A nanobody against the NGG1p interacting factor NIF3

The target is the NGG1p interacting factor NIF3 from Gammaproteobacteria.

Target sequence: MSQIMFVETFRIKVYVIEECVEKVLNAVQRVTNLKYGNYDGVSWCSHPGVERCTPREGSDTWGGSIGEPFFIGSIQIEFSIPRDKELLSKVVEMIFESHPWDEPVISIFESVETRKNGVI

Starting nanobody, numbered sequentially along the chain: QVQLVESGGGLVQVGGSLRLSCVVSGSISGFPVVGWYRQAPGKRREMVADIYSRRKIEYAGSVKGRFTISRDNAKKTSYLQMNNVKPEDTGVYYCRLLLVYTYWGQGTQVTVSS

Predicted starting complex, target first:
Amino acid sequence: MSQIMFVETFRIKVYVIEECVEKVLNAVQRVTNLKYGNYDGVSWCSHPGVERCTPREGSDTWGGSIGEPFFIGSIQIEFSIPRDKELLSKVVEMIFESHPWDEPVISIFESVETRKNGVI
Amino acid sequence: QVQLVESGGGLVQVGGSLRLSCVVSGSISGFPVVGWYRQAPGKRREMVADIYSRRKIEYAGSVKGRFTISRDNAKKTSYLQMNNVKPEDTGVYYCRLLLVYTYWGQGTQVTVSS
């Protein structure tokens, strides 16, 4: 009989334009298989959302506009890795390398997840 | 209303050079992704180059080292410098601008002749 276990993970959220979702996920998978039980490559992706910001002094905006909000469409990617800080650093490096922005928005949460038989 | 207008297309000899321009009109601000795509008859539109950021520029393998994409944010203009053109570069070239939506220009024909 399988036993439900609680395992420690990092839950990672990253926002990226739709056309680059696969590039980011493929880059992450070069350093981790994203395993969940007998599956690898496991992630969750949202429907398109909208990121919003207002450029201020020092930004290089289209048309030179400062103080006007702009919007860009994006997908939220979520996935988990083991609670391993060295792996986390490698994953974040792959996201920075593959992501279309110079400084992507990445949120990292310490989490507890369920598994059967403790497999992560 | 946002419009993208390509110019600079035409006939060019094999090994020659051509510069395409795309002027964006309308109320758009921020930092859009800008790119150039092309379509040969009977084929899908394919990426030629995209500028995601100052340091993140992507080229199709077939044009890397020969084509250069650039942008002038103040003038709302993007450019594709095509050097050492080959017959396989023949097609309609479209500029692209991405924010919440993808905007396309009408296309400009580039024909490479021997």

All structures and binding outcomes here come from prediction, and none has been measured.

Carrying p.Gly30Lys, p.Val34Ile and p.Leu97Ala, the binder is predicted to bind far worse than the starting design, which remains the current lead. All three original residues meet target Trp62: Gly30 in CDR1 through a backbone hydrogen bond, and Val34 in CDR1 and Leu97 in CDR3 through nonpolar contact. The candidate has no reliable placement on the target, so damage around this tryptophan is only an inference.

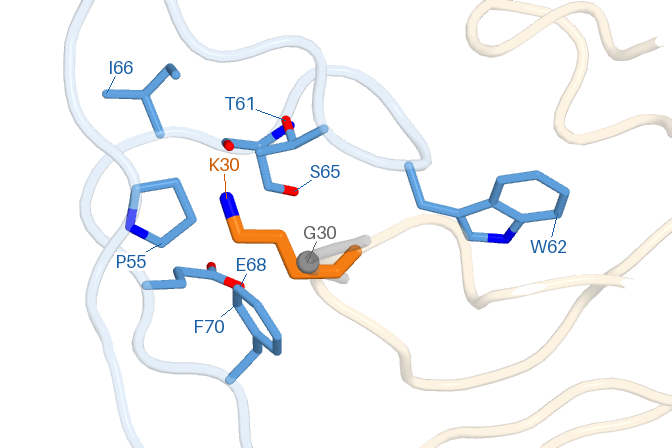
The p.Gly30Lys mutation is overlaid on the earlier pose near target Trp62 and Ser65, with the old residue gray, the new one orange and target residues blue. Throughout, dashed lines are the polar contacts of just the one model drawn; the text counts only contacts that most of the models share.

The mutations p.Val34Met, p.Arg96Thr and p.Leu99Phe, when placed in the current lead, shift predicted binding sharply for the worse. In the lead's CDR3, Arg96 forms a salt bridge with target Glu19, and Leu99 shares a backbone hydrogen bond with target Gly73. Threonine cannot supply that charge, and methionine may crowd target Trp62, but no dependable complex emerges to test either idea.

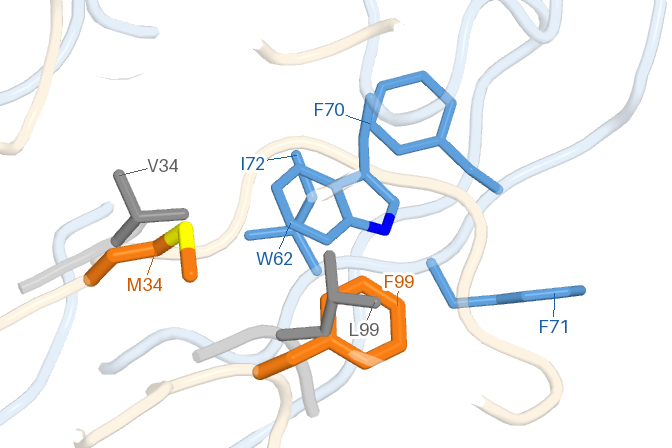
The p.Leu99Phe and p.Val34Met mutations are shown with target Trp62, Phe70, Phe71 and Ile72.

Given p.Val100His, binding is expected to diminish. Val100 in CDR3 rests against a hydrophobic patch formed by target Val50, Phe71 and Ile72. The new arrangement is uncertain, but a larger, more polar imidazole probably suits this surface less well.

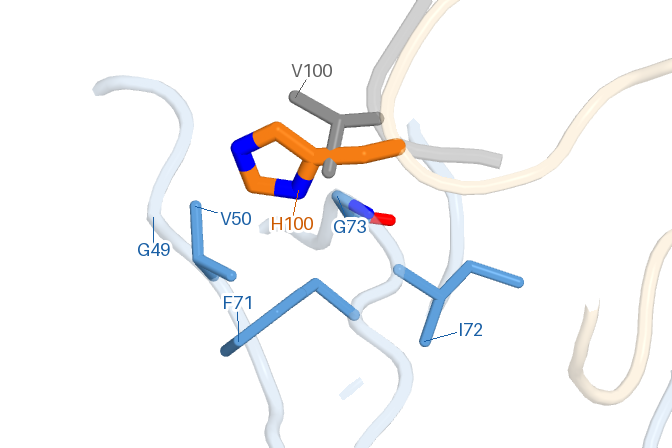
The p.Val100His mutation is overlaid on the earlier pose beside target Val50, Phe71 and Ile72.

Carrying p.Arg55Asn, the binder is predicted to bind much like the current lead. Arg55 in CDR2 only grazes target Asp102, whereas asparagine settles against it. Meanwhile, binder Tyr52 loses its hydrogen bond to target Glu19. Gain and loss may offset each other, and the lead is unchanged.

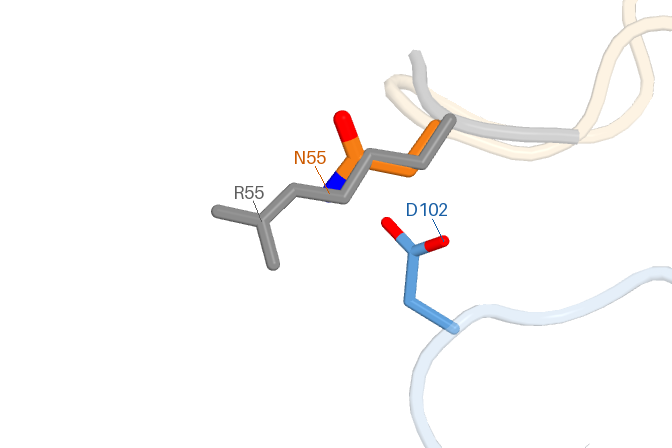
The p.Arg55Asn mutation is shown beside target Asp102.

Placed in the current lead, p.Gly30Pro, p.Tyr52Asn and p.Leu97Phe make modelled binding much less favorable. Tyr52 in CDR2 lies against target Ile17, Cys20 and Pro100, a surface that asparagine is probably too small to cover. Proline also removes a backbone NH, and phenylalanine adds bulk, both at positions adjoining target Trp62. With no trustworthy pose, any of the three could be responsible.

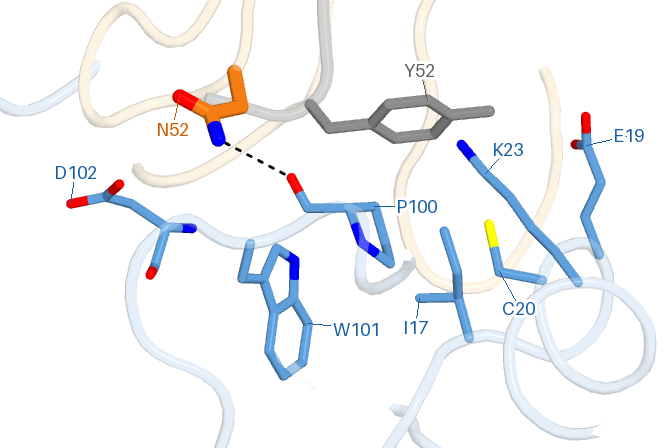
The p.Tyr52Asn mutation is shown with target Ile17, Glu19, Cys20 and Pro100.

Given p.Ser53Asp and p.Arg55Asn, expected binding is essentially unaltered, and neither is kept. Ser53 in CDR2 hydrogen-bonds to target Asp102. The aspartate that replaces it bonds to the target backbone at Pro100 and Asp102 and leans on target Trp101. However, binder Asn55 finds no steady partner, and close contacts lapse between binder Arg54 and target Asp60 and between binder Arg71 and target Trp62, suggesting an even trade.

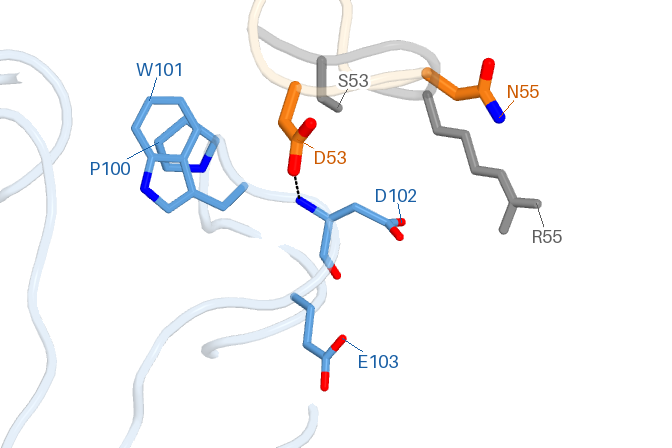
The p.Ser53Asp and p.Arg55Asn mutations are shown with target Pro100, Trp101 and Asp102.

Carrying p.Tyr52Lys and p.Arg54Pro, the binder is predicted to bind far worse than the current lead. Lysine replaces the aromatic ring of binder Tyr52 with a flexible, charged chain. Proline cannot form the salt bridge that binder Arg54 makes with target Asp60, and it may distort CDR2. Both are plausible costs, although the candidate's position on the target is unresolved.

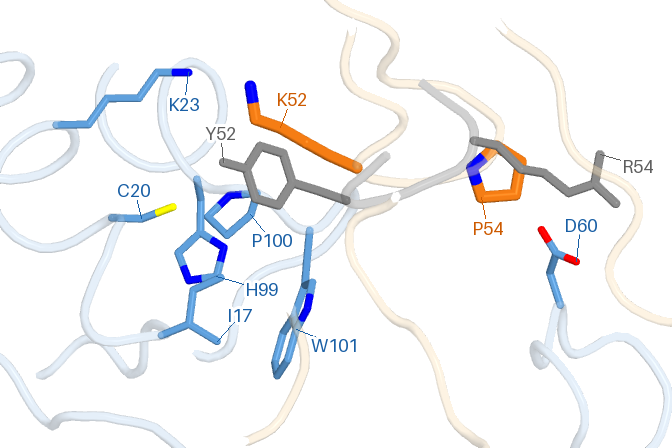
The p.Tyr52Lys and p.Arg54Pro mutations are shown with target Ile17, Cys20, Asp60 and Pro100.

The mutations p.Ser29Asn, p.Ser53Asp and p.Leu97Ile, when placed in the current lead, shift predicted binding favorably, and all three are carried forward. Ser29 in CDR1 merely brushes the target, while asparagine, with its longer reach, hydrogen-bonds to the backbone of target Pro69. Binder Asp53 meets target Trp101 and the backbone of target Asp102, and binder Ile97 keeps the contact with target Trp62.

Elsewhere, binder Phe31, Lys56 and Leu99 gain contacts with target Pro55, Trp101 and Phe70, respectively. The hydrogen bond from binder Tyr52 to target Glu19 disappears and so seems dispensable. No single mutation can be credited with the gain.

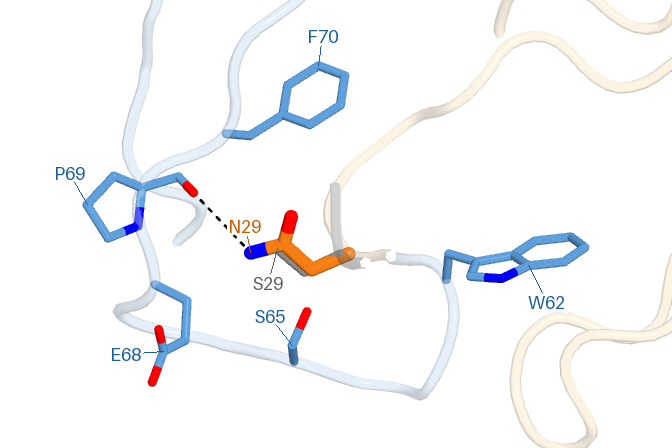
The p.Ser29Asn mutation is shown with target Ser65, Glu68, Pro69 and Phe70.

Given p.Arg55Asn in this new background, expected binding improves, and the candidate becomes the current lead. Binder Arg55 has no stable target contact here, whereas Asn55 nestles against target Asp102 and hydrogen-bonds to it through its own backbone. Binder Asp53 also closes on that residue despite their like charges. The same mutation makes little difference in the starting design, alone or with p.Ser53Asp, so its benefit appears to depend on the surrounding sequence.

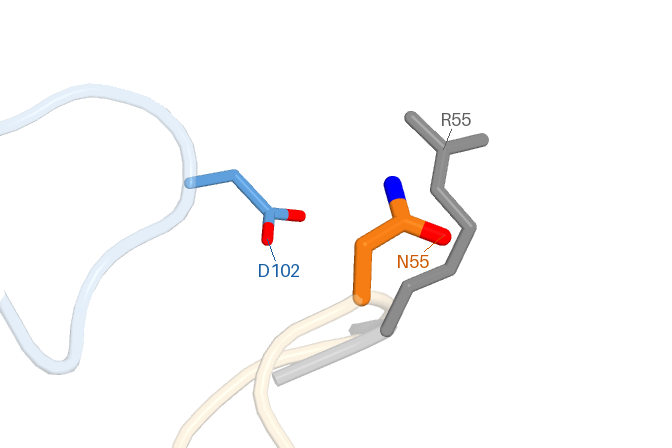
The p.Arg55Asn mutation is shown with target Asp102.

Carrying p.Ile28Val and p.Leu99Met, the binder is predicted to bind better than the current lead and takes its place. Val28 in CDR1 touches target Trp62 as isoleucine does. Met99 in CDR3 retains both the contact with target Phe70 and the backbone hydrogen bond to target Gly73. Since the partners are unchanged, the contacts do not explain the improvement.

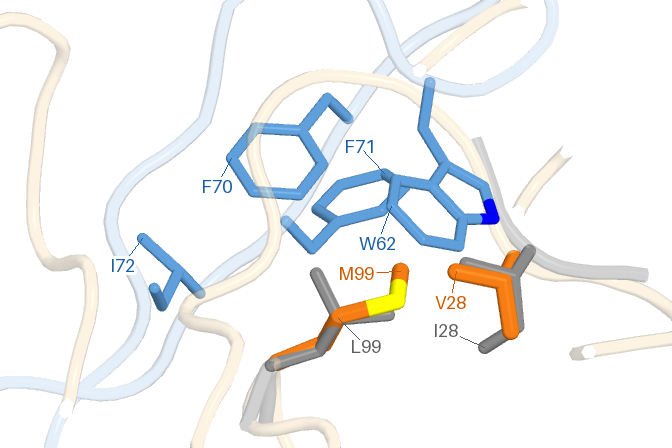
The p.Leu99Met and p.Ile28Val mutations are shown with target Trp62, Phe70, Phe71 and Ile72.

Introduced into the current lead, p.Tyr52Asn, p.Asp53Gln and p.Asn55Leu cause a large unfavorable shift in computed binding. The candidate gives up the ring that covers target Ile17, Cys20 and Pro100, and it alters two CDR2 residues that engage target Asp102. Leucine may be a poor neighbor for that carboxylate, but no credible binding mode is available to confirm this.

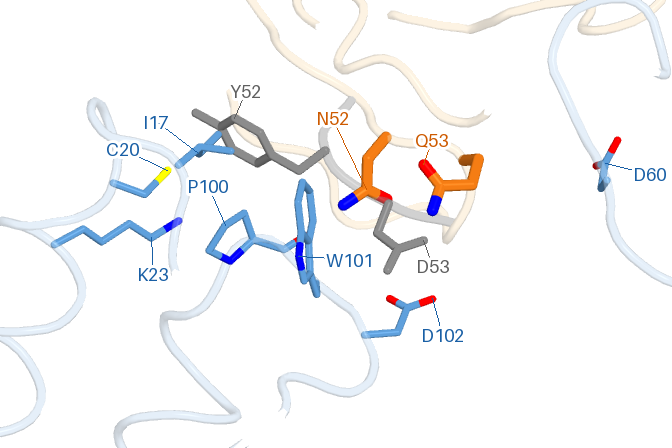
The p.Asp53Gln and p.Tyr52Asn mutations are overlaid on the earlier pose near target Ile17, Pro100, Trp101 and Asp102.

Given p.Phe31Trp, p.Tyr52Arg and p.Leu98Ile, expected binding is greatly diminished. In the lead, Phe31 of CDR1 sits among target Cys53, Pro55, Ser59, Thr61 and Phe70, while binder Tyr52 and Leu98 both touch target Ile17. Tryptophan may be too large for the first site, and arginine brings charge to largely nonpolar partners at the second. The candidate cannot be placed with any assurance.

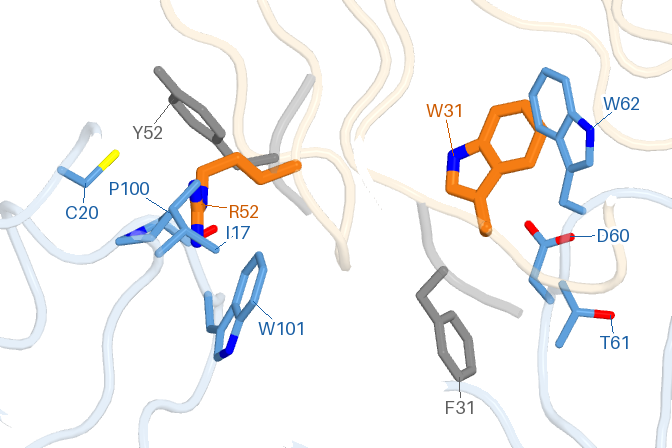
The p.Phe31Trp and p.Tyr52Arg mutations are overlaid on the earlier pose near target Ile17, Thr61, Trp62 and Pro100.

Carrying p.Gly30Tyr, p.Phe31Leu and p.Val33Gly, the binder is modelled as binding far worse than the current lead. The backbone of binder Gly30 bonds to target Trp62 and Ser65, a close approach that may leave no room for tyrosine. The other mutations remove the ring of binder Phe31 and the side chain with which binder Val33 meets target Trp101. The resulting geometry is unclear.

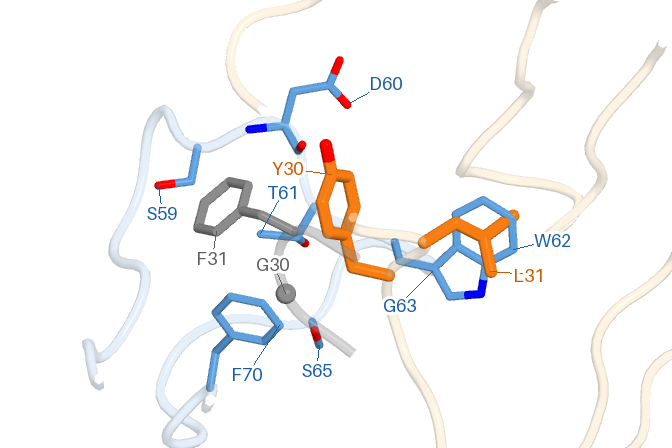
The p.Gly30Tyr and p.Phe31Leu mutations are overlaid on the earlier pose near target Thr61, Trp62, Ser65 and Phe70.

The mutations p.Phe31Tyr, p.Pro32Tyr and p.Arg96Lys, when placed in the current lead, strongly weaken predicted binding. Binder Lys96 preserves the salt bridge to target Glu19, which points to CDR1 as the likelier cause. There, Tyr31 leaves the phenylalanine's partners for target Trp62, and Tyr32 only skims the tryptophan on which proline rests. Binder Val24, Val28 and Gly30 lose their interactions with it as well, suggesting a rearranged loop.

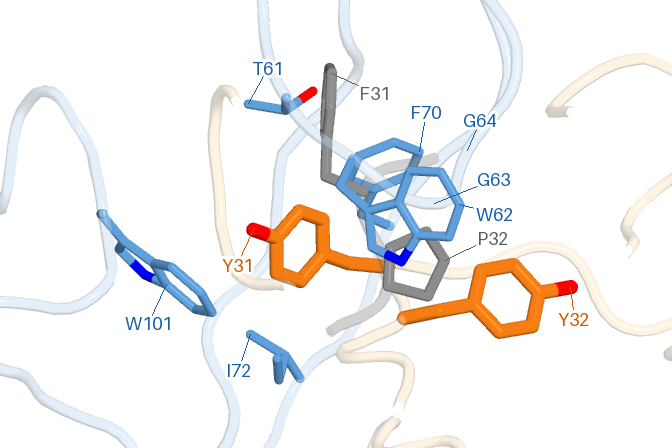
The p.Phe31Tyr and p.Pro32Tyr mutations are shown with target Thr61, Trp62 and Phe70.

Given p.Val28Met and p.Asp53Met, binding is expected to fall steeply. Binder Met28 still touches target Trp62. Binder Met53 stays against target Trp101 but lacks the aspartate's hydrogen bond to the backbone of target Asp102. Binder Asn55 also lets go of that residue, and binder Lys56 parts from target Trp101. Disruption of this CDR2 network is a likely cause, though the extra bulk at position 28 cannot be excluded.

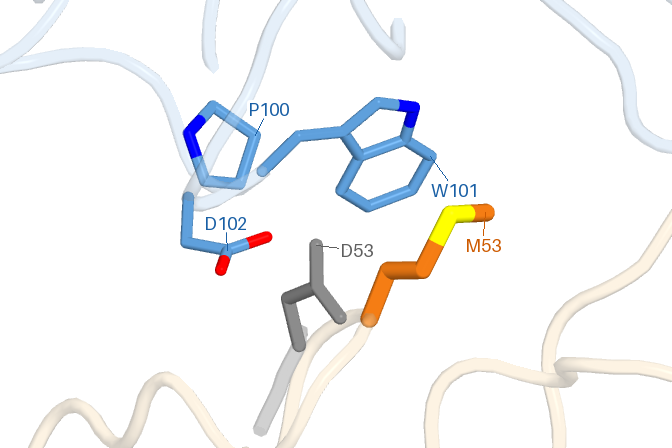
The p.Asp53Met mutation is shown with target Pro100, Trp101 and Asp102.

Carrying p.Val28Ser, p.Asn29Asp and p.Tyr52Arg, the binder is predicted to bind much worse than the current lead, and no convincing complex forms. Serine offers target Trp62 less nonpolar surface than valine, and aspartate lacks the amide donor that may serve the bond to target Pro69. Binder Tyr52 is again replaced alongside other residues, so its own share of the loss is unknown.

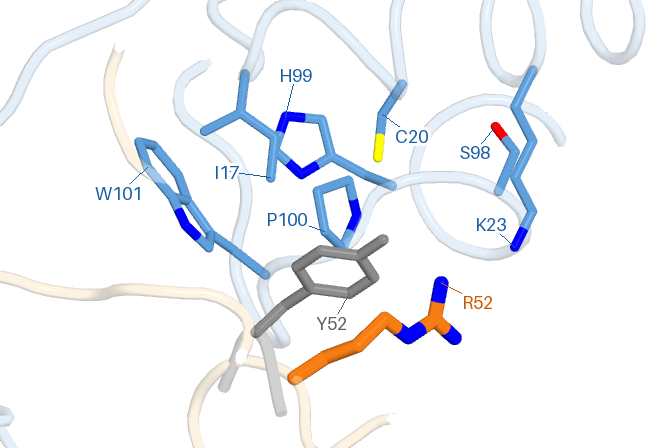
The p.Tyr52Arg mutation is shown with target Ile17, Cys20, Lys23 and Pro100.

The mutation p.Pro32Gly, when placed in the current lead, shifts modelled binding far in the unfavorable direction. In place of the proline ring's contact, binder Gly32 and Phe31 form backbone hydrogen bonds with target Trp62, and binder Asn29 gains bonds to target Ser65 and Glu68. Yet binder Val24 and Val28 lose the tryptophan, and binder Gly30 loses its backbone bond to it. Proline probably holds CDR1 in a shape that fits around this residue, and new hydrogen bonds do not appear to compensate for losing that fit.

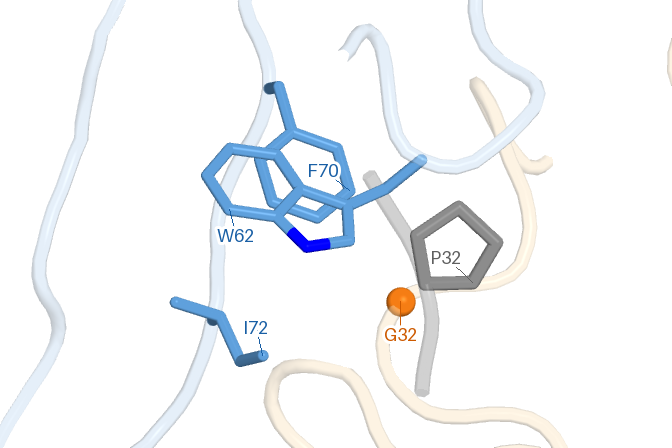
The p.Pro32Gly mutation is shown with target Trp62, Phe70 and Ile72.

The best design overall carries p.Ile28Val, p.Ser29Asn, p.Ser53Asp, p.Arg55Asn, p.Leu97Ile and p.Leu99Met. It is predicted to bind far better than the starting design, with a confidently modelled interface.

Final sequence: QVQLVESGGGLVQVGGSLRLSCVVSGSVNGFPVVGWYRQAPGKRREMVADIYDRNKIEYAGSVKGRFTISRDNAKKTSYLQMNNVKPEDTGVYYCRILMVYTYWGQGTQVTVSS

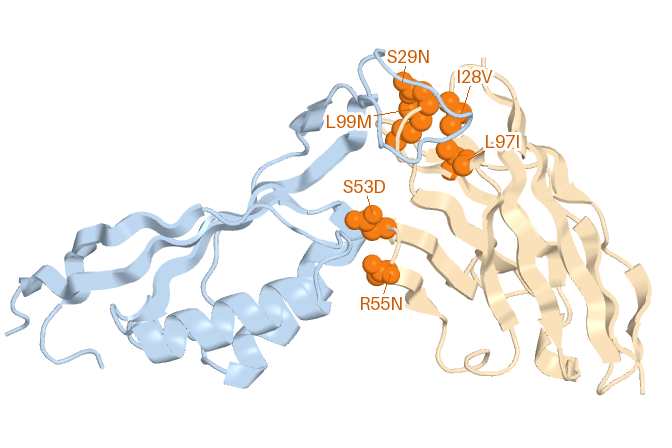
The whole final complex is shown with the target pale blue, the binder pale orange and the side chains that differ from the start as orange spheres.

The predictions favor a binder that surrounds target Trp62 with compact nonpolar residues, namely Val24, Val28, Pro32 and Val34, supported by framework Arg71, Asn73 and Lys76. Pro32 has the clearest individual support. The preferred CDR1 also has Asn29 and Gly30 for hydrogen bonding and Phe31 for broad aromatic contact.

In CDR2, they favor an aromatic Tyr52 against target Ile17, Cys20 and Pro100, although this evidence comes only from combined mutations, and short polar residues at positions 53 and 55 beside target Asp102. In CDR3, they favor hydrophobic Met99 and Val100 along the target strand from Phe70 to Gly73. Salt bridges from binder Glu58 and Arg96 to target Lys23 and Glu19, respectively, are retained. The predictions argue against loosening or crowding CDR1, replacing Tyr52 with a small polar or positively charged residue, and putting histidine at binder position 100.